Designing a nanobody against phosphoribosyl-ATP pyrophosphatase

The target was phosphoribosyl-ATP pyrophosphatase: MKTFEDLFAELSAKAARRPEGSKTVAELDAGVHGIGKKVVEEAAEVWMACEYESDAEAAEEISQLLYHVQVMMIAKGMSLEDVYTHL

The starting nanobody, numbered sequentially along its chain like the target, was: QVQLVESGGALVQPGGSLRLSCAASGFTIRNSIMRWYRQAPGKEREWVAGIFTKLGTISYEDSVEGRFTISRDDARNTVYLQMNSLKPEDTAVYYCAATLLSAPPMGVVYWGQGTQVTVSS

Modelled complex:
């Protein structure tokens, strides 16, 4: 089962490699503004799924939000530790 | 002005070792993604290794993992590729590439001129 930490390691490695056709690389290259639009969009999907959809659909949207948050962290050069110290 | 200058390419025998250097100027490697590529005659350029310097994340192409090591010296603004257990199929021009994280447009790749590595008996 992939954890939040496993995902961060995976996305960070992908950022270091920059494989052709990667959606993660494309989103990183869009920059803070582009990533931020995705974060806001997915936050709205989480809200709607929790209001109107199944638990499985809500969990999927939450996972997508976490993905885009991690892309933002990488774009900013923020480690997991940088964020965890504020929890 | 962004510049990347590779050095260290040479002719070596199979099983030998080389250390490639990529000296960067016009930006700080600390805020970049530094990568090594190689291109063998008649083939497409292929990714070899990369480092996301700010996070310290390193990744290698499968065929070189365990034999090649990417590293950096922030004080000299230089990235290295230590190549051990060299094989004839490692023969290629090796290129350093940089993507700057803080400089728009994002995703622009800066290339060095390359350094020739030849592994032959």
């Amino acid at each position: 089962m992939k954890t939040f930490e496993d995902l961060f390691a995976e996305l960070s490695a992908k950022a270091a490699r920059r494989p052709e056709g990667s959606k993660t690389v494309a989103e990183l290259d869009a920059g803070v503004h582009g990533i931020g639009k995705k974060v806001v969009e997915e936050a709205a999907e989480v809200w709607m799924a929790c209001e109107y959809e199944s638990d499985a659909e809500a969990a999927e949207e939450i996972s997508q939000l976490l993905y885009h948050v991690q892309v933002m962290m990488i774009a900013k050069g923020m480690s997991l530790e940088d964020v965890y110290t504020h929890l | 002005q962004v510049q990347l200058v590779e050095s260290g390419g040479a002719l070596v025998q199979p099983g030998g070792s080389l250390r490639l250097s990529c000296a960067a100027s016009g930006f700080t490697i600390r805020n970049s993604i530094m990568r090594w590529y190689r291109q063998a005659p008649g083939k497409e350029r292929e990714w070899v290794a990369g480092i996301f310097t700010k996070l310290g994340t390193i990744s290698y192409e499968d065929s070189v993992e365990g034999r090649f090591t990417i590293s950096r010296d922030d004080a000299r603004n230089t990235v290295y590729l230590q190549m051990n257990s060299l094989k004839p199929e490692d023969t290629a021009v090796y290129y350093c590439a940089a993507t700057l994280l803080s400089a728009p447009p994002m995703g622009v790749v800066y290339w060095g001129q390359g350094t020739q590595v030849t592994v032959s008996s």

Every structure and every effect on binding described here came from computational prediction, and none was measured.

The first mutant, R35Q, was predicted to weaken binding relative to the starting design, which remained the baseline. Arg35, in the binder's CDR1, lay against the target's Arg18, bringing like charges close together. Glutamine removed that repulsion, yet the nanobody could no longer be placed reliably on the target. The long arginine side chain apparently contributed more than its charge cost.

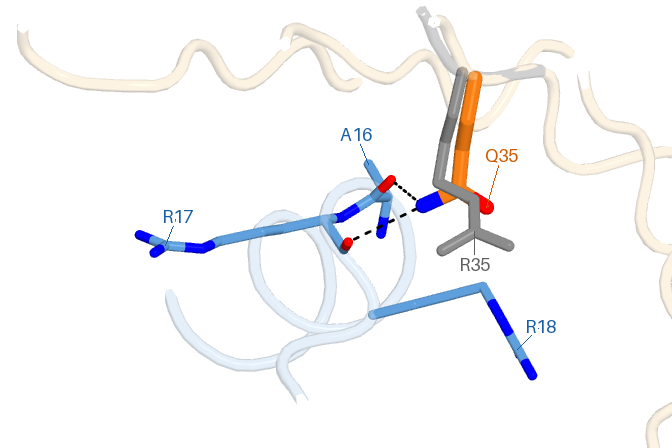
R35Q beside target Ala16, Arg17 and Arg18, with the old side chain in gray, the new one in orange and the target's residues in blue. The close-ups each come from a single predicted structure, whose polar contacts are dashed; some don't hold up in repeat predictions, and the text doesn't count them.

L55S, in CDR2, was predicted to impair binding and was dropped. Leu55 had rested against the target's Ile74, Gly77, Met78 and Ser79, whereas the serine mutant had no well-defined binding position. A small polar side chain probably could not cover this largely nonpolar patch.

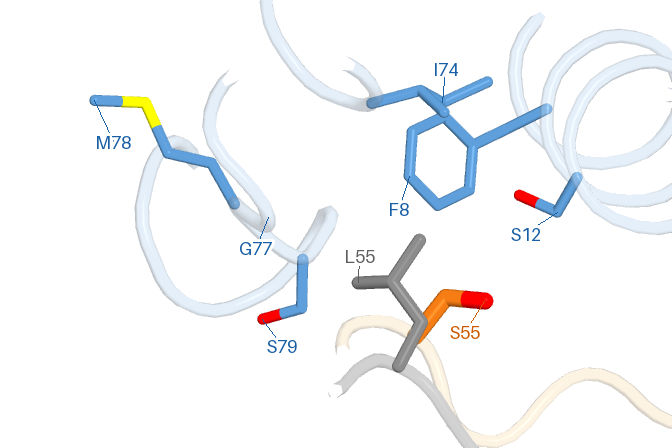
L55S overlaid on the baseline complex, near target Phe8, Ile74, Gly77, Met78 and Ser79.

The triple change L55Y/T57M/M106W also weakened predicted binding. Besides replacing Leu55, it altered CDR2 Thr57, which lay against target Ser12 and Ala13, and CDR3 Met106, which met target Asp29. All three side chains grew, so crowding was a plausible cause, but no dependable complex emerged and no single change could be blamed.

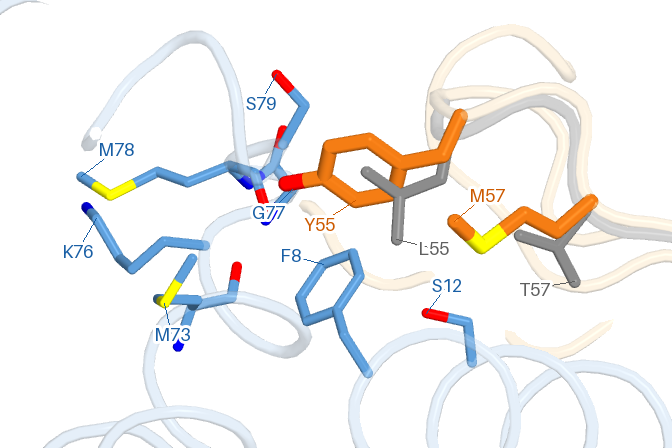
L55Y and T57M overlaid on the baseline complex, near target Phe8, Ser12 and Lys76 to Ser79.

With F52N/K54Y/L55I, all in CDR2, binding was again predicted to weaken. In the baseline, Phe52 contacted target Ala15, Ala16 and Ile74, while Lys54 lay against target Gly77 and hydrogen-bonded to the backbone of Lys76. The mutant made position 52 polar, removed the lysine's amino group and reshaped the side chain at 55. Its placement on the target was uncertain, and these effects could not be separated.

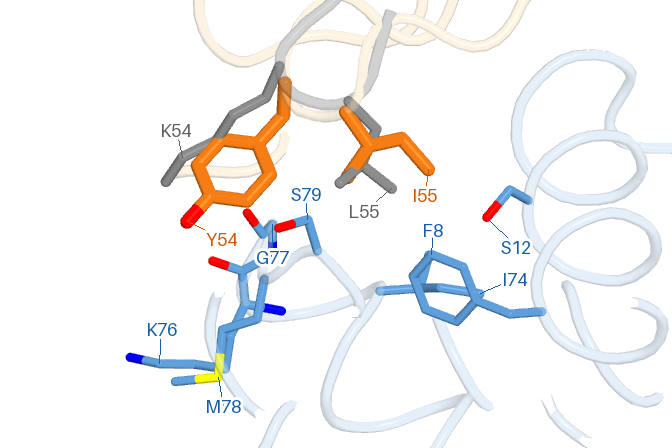
K54Y and L55I overlaid on the baseline complex, near target Ile74 and Lys76 to Ser79.

S102A, in CDR3, left predicted binding essentially unchanged and was not kept. Neither serine nor alanine made a consistent contact with the target, so the hydroxyl group seemed to have little to offer here.

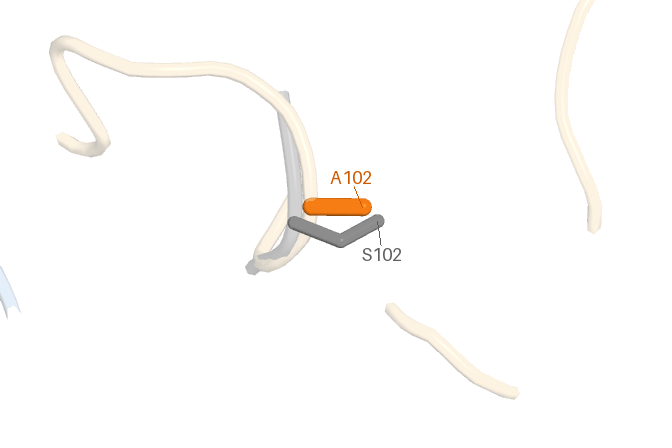
S102A, with no target residue close enough to be drawn.

L55E was predicted to impair binding, leaving the starting design as the baseline. Leucine's contacts around target Ile74 and Met78 gave way to a complex with no settled arrangement. Burying a carboxylate on a nonpolar surface means stripping away its water with little in return. Together with L55S, this suggested that position 55 needed a hydrophobic side chain.

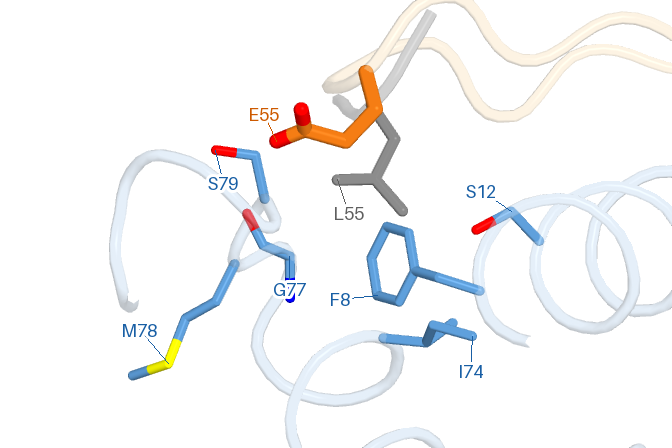
L55E overlaid on the baseline complex, near target Phe8, Ile74, Gly77, Met78 and Ser79.

F52I, in CDR2, was predicted to strengthen binding greatly, and this mutant became the baseline. Isoleucine kept phenylalanine's contacts with target Ala15 and Ala16 but no longer reached Ile74. Elsewhere, the binder's Arg35 gained a hydrogen bond to the backbone of target Arg17, while Lys54 lost its bond to target Lys76. A smaller, still hydrophobic side chain may have let the nanobody sit better against the alanines of this helix, enough to outweigh the lost contacts.

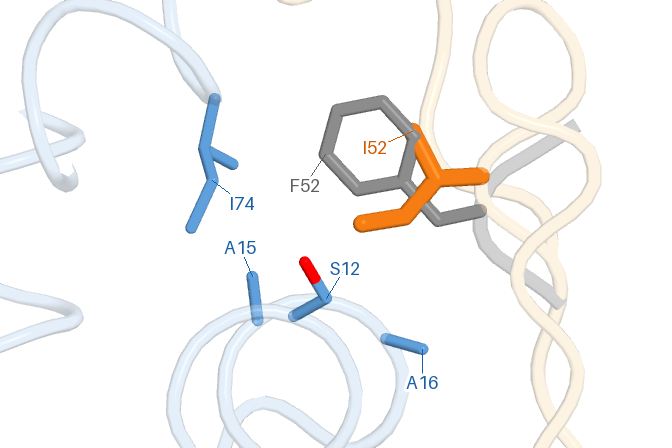
F52I beside target Ser12, Ala15, Ala16 and Ile74.

On that new baseline, G50V/I51L/G107L was predicted to weaken binding severely. Gly50 and Ile51 in CDR2 had only grazed target Ala16, and Gly107 in CDR3 had just reached target Arg18 and Asp29. The mutant could not be positioned with any certainty. Glycine fits tight spaces and backbone shapes that larger residues cannot, which offered a possible explanation, though none of the changes was tested alone.

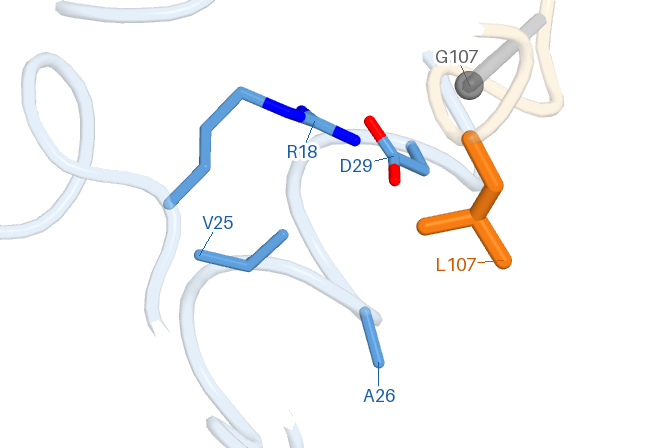
G107L overlaid on the baseline complex, near target Arg18, Val25, Ala26 and Asp29.

S102A was then tried in the presence of Ile52, and it again made no appreciable difference to predicted binding. This time the alanine lay against target Ala75, where serine had made no lasting contact. The added contact brought no evident benefit, and Ser102 stayed.

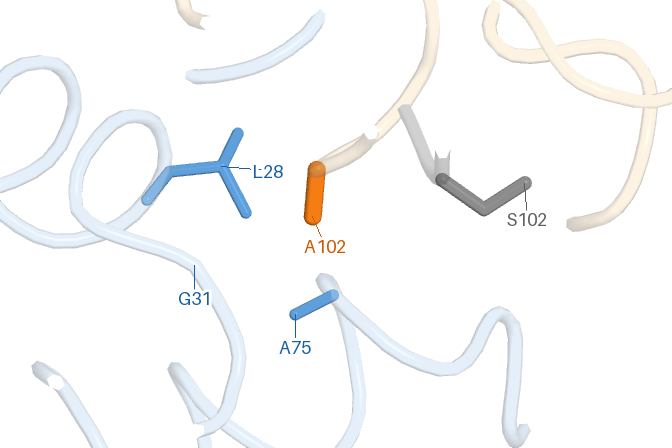
S102A near target Leu28, Gly31 and Ala75, with the baseline binder overlaid on the mutant complex.

T53I, in CDR2, was also predicted to be neutral and was set aside. Neither residue at position 53 engaged the target consistently. The binder's framework residue Trp47 gained a hydrogen bond to the backbone of target Ala16, while Ile33 lost contact with target Arg18 and Arg35 lost its bond to target Arg17. These indirect gains and losses may have cancelled.

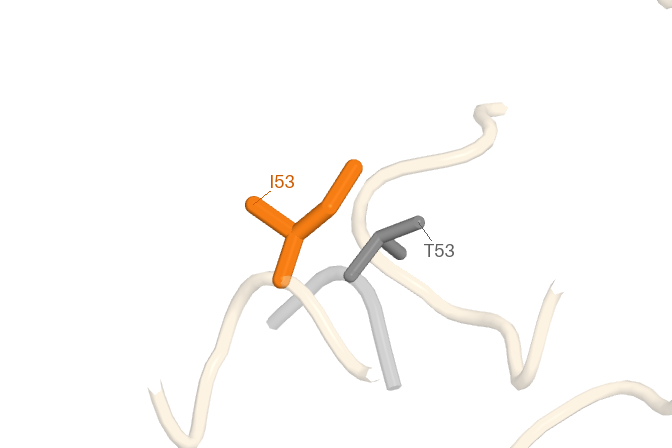
T53I, with no target residue near enough to appear.

P105N, in CDR3, was predicted to improve binding substantially and joined F52I in the baseline. Proline had made no stable contact, and asparagine only brushed target Asp29. The clearer differences lay in CDR1. Arg35 now hydrogen-bonded to the target backbone at Ala15 and Ala16 instead of Arg17, and Ile33 shifted from target Ala16 and Arg18 to Ala15. Because proline restricts the backbone, its removal may have let CDR3 relax and the whole binding face settle differently.

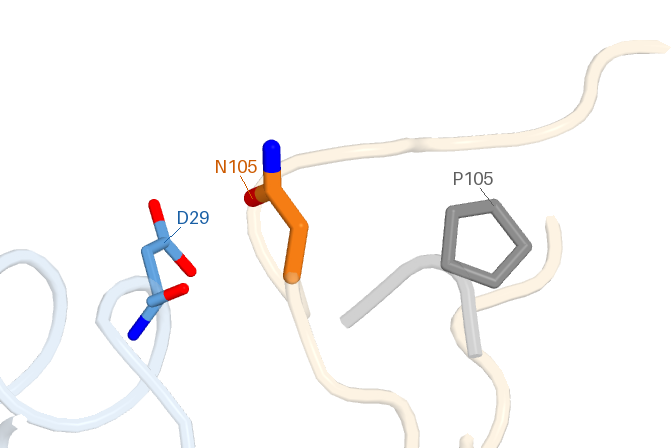
P105N near target Asp29, with the baseline binder overlaid on the mutant complex.

For T57V/M106L/V109E, the prediction was much weaker binding. Valine at 57 preserved the contact with target Ser12, but CDR3 rearranged. Met106 had lain against target Asp29 and Ala75, with a backbone-to-backbone hydrogen bond to Asp29; leucine instead met target Leu28 and bonded through its backbone to Arg18. Val109 had rested on target Arg18, which glutamate hardly reached despite its complementary charge.

The binder's Ser102 also lost its backbone hydrogen bond with target Ala75. New contacts from Leu55 to target Ser79, and from Asn105 and Gly107 to target Asp29, did not compensate. A disturbed CDR3 was a likely cause, although it could not be traced to one change.

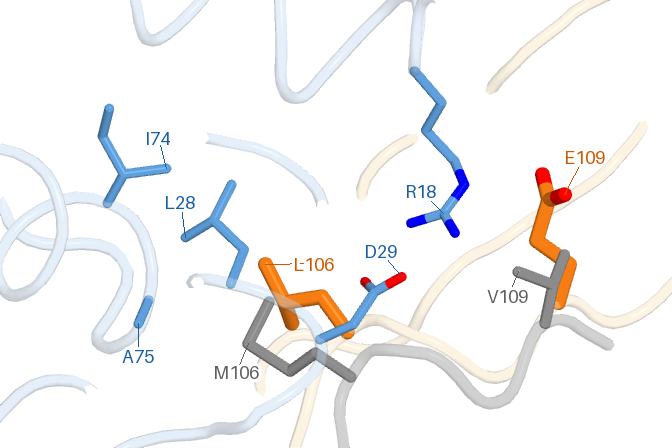
M106L and V109E among target Arg18, Leu28, Asp29, Ile74 and Ala75.

V108I, in CDR3, was predicted to impair binding. Neither side chain held a steady contact with the target, but the surroundings shifted. The binder's Asn105 settled against target Asp29, and the Met106 backbone gained hydrogen bonds to target Arg18 and Leu28. Meanwhile Ile33 left target Ala15, Lys54 left target Gly77, and Ser102 again lost its backbone bond with target Ala75. Even one extra carbon seemed able to move the loop into a less favorable arrangement.

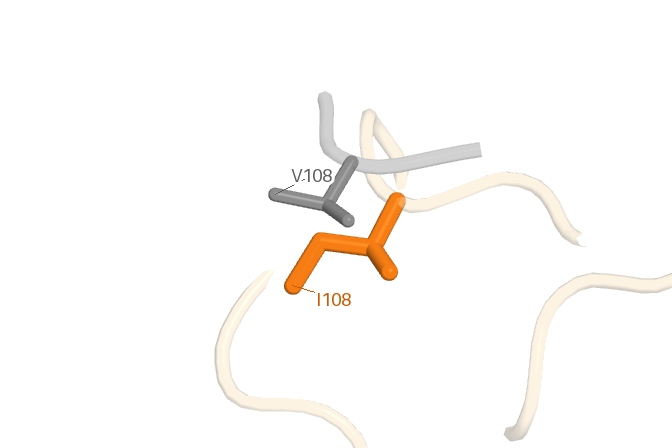
V108I, with no target residue within drawing distance.

S32A/T53I/V109I was predicted to strengthen binding, and all three changes entered the baseline. Positions 32 in CDR1 and 53 in CDR2 had no regular target contact before or after. Ile109 lay against target Arg18 as valine had, and the binder's Ile52 lost its contact with target Ala15. Isoleucine might cover the hydrocarbon stem of Arg18 better, but the contacts did not clearly explain the gain. T53I alone had been neutral on an earlier baseline, and the other two changes were never isolated.

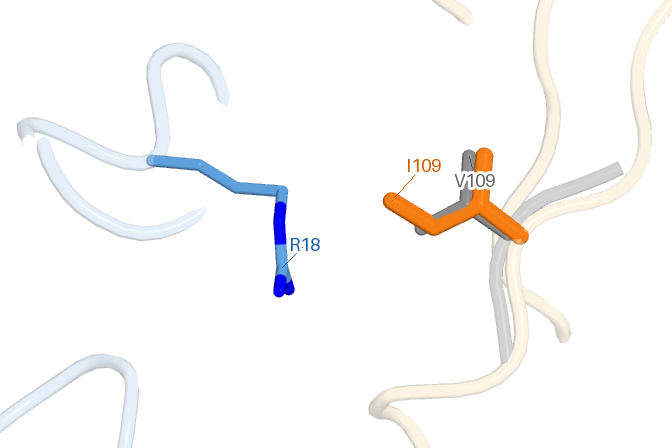
V109I beside target Arg18.

L101T/N105K/G107V, all in CDR3, weakened predicted binding sharply. Leu101 had sat against target Gly77, whereas the shorter threonine only skimmed the stretch from Ile74 to Gly77. Lys105 made merely glancing contact with target Asp29, Ala30 and Gly31. Val107 met target Asp29 and Met106 gained contact with target Leu28, but Lys54 left target Gly77, and Ser102 lost its hydrogen bonds to target Ala75 and Lys76. As with V108I, gains around Leu28 and Asp29 appeared to be a poor trade for losses around Ala75 to Gly77.

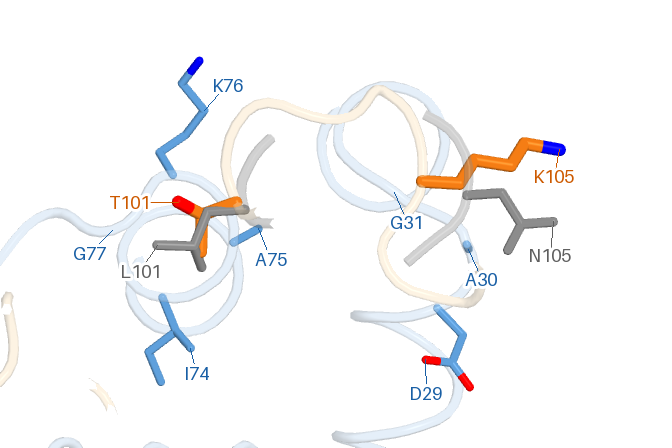
L101T and N105K near target Asp29 to Gly31 and Ile74 to Gly77.

I33P, in CDR1, was predicted to impair binding greatly. Ile33 had contacted target Ala15, and with proline there the nanobody found no reliable position. Proline shortens the side chain's reach and lacks the backbone NH used in strand pairing, so it may have both removed the contact and distorted the segment carrying Arg35.

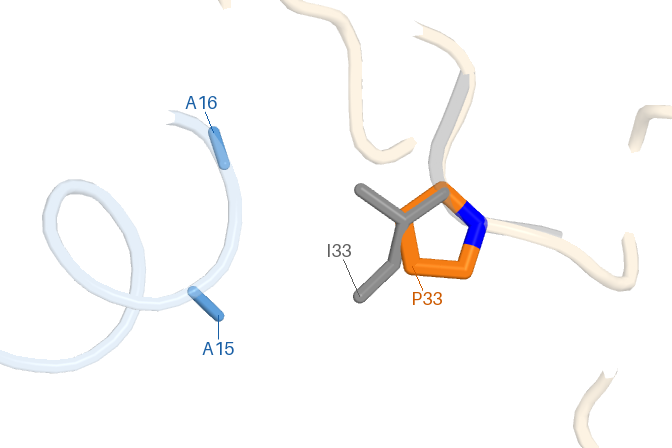
I33P overlaid on the baseline complex, near target Ala15 and Ala16.

L55I had little effect on predicted binding, so leucine was retained. In this baseline Leu55 contacted target Phe8, Ile74, Gly77, Met78 and Ser79, and isoleucine kept Phe8, Ile74 and Gly77. Set beside the serine and glutamate mutants, this suggested that hydrophobic character mattered more here than exact branching.

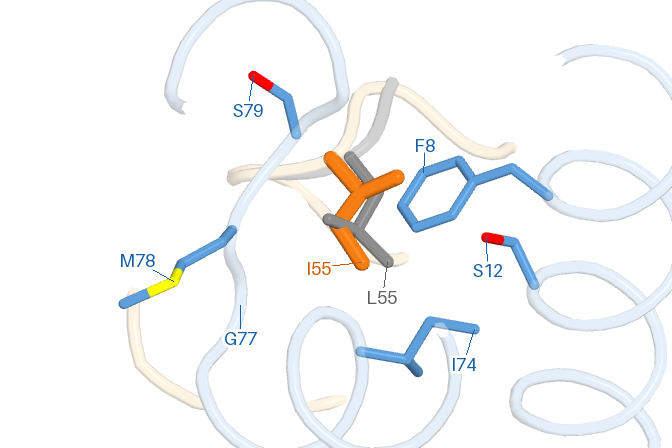
L55I among target Phe8, Ser12, Ile74, Gly77, Met78 and Ser79.

R35S/I52R/P104E was predicted to weaken binding by a wide margin and was discarded. Serine was probably too short to replace Arg35's hydrogen bonds to the backbone of target Ala15 and Ala16. Arginine put a long, charged side chain where Ile52 had met target Ala16, and glutamate added a negative charge where CDR3 Pro104 had lightly touched target Asp29, Ala30 and Gly31. Any of these could have hurt, and the modelled complex was too uncertain to distinguish them.

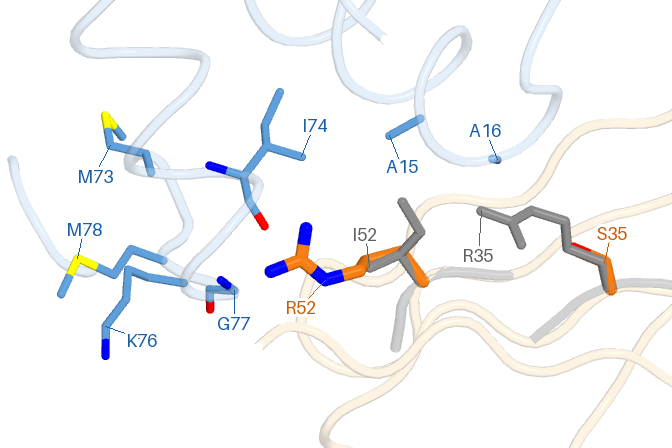
R35S and I52R overlaid on the baseline complex, near target Ala15, Ala16, Ile74 and Gly77.

The best design overall was therefore the baseline carrying S32A/F52I/T53I/P105N/V109I. It was predicted to bind far more strongly than the starting nanobody, through a confidently modelled interface.

Its sequence was: QVQLVESGGALVQPGGSLRLSCAASGFTIRNAIMRWYRQAPGKEREWVAGIIIKLGTISYEDSVEGRFTISRDDARNTVYLQMNSLKPEDTAVYYCAATLLSAPNMGVIYWGQGTQVTVSS

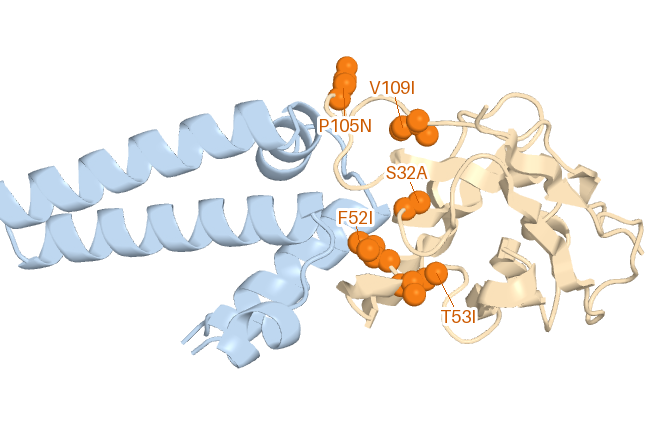
The final complex, with the target in pale blue, the binder in pale orange and the side chains that differ from the start as orange spheres.

Taken together, the predictions favored a binder that held both the target's Ala15 to Arg18 segment and its Ile74 to Ser79 segment, using nonpolar contacts and hydrogen bonds made mostly to the backbone. On the first segment, they favored isoleucine at binder positions 33 and 52 against the alanines, with isoleucine much preferred to phenylalanine at 52. Arg35 and Trp47 supplied hydrogen bonds, and arginine was preferred to glutamine at 35 despite the nearby target Arg18. That arginine was met by a branched hydrophobic residue at binder position 109.

On the second segment, the predictions favored leucine or isoleucine at binder position 55, with Lys54 and Leu101 against target Gly77. The preferred CDR3 had asparagine in place of proline at 105, the Ser102 backbone bonded to target Ala75, and Met106 spanning target Asp29 and Ala75.

The predictions argued against serine or glutamate at 55, proline at 33 and isoleucine at 108. Less specifically, they disfavored combinations that enlarged the glycines at 50 or 107 or brought new charges to the interface, even opposite a complementary charge. Every mutant that gained contacts near target Leu28 and Asp29 while giving up the backbone bond to Ala75 was predicted to bind more weakly.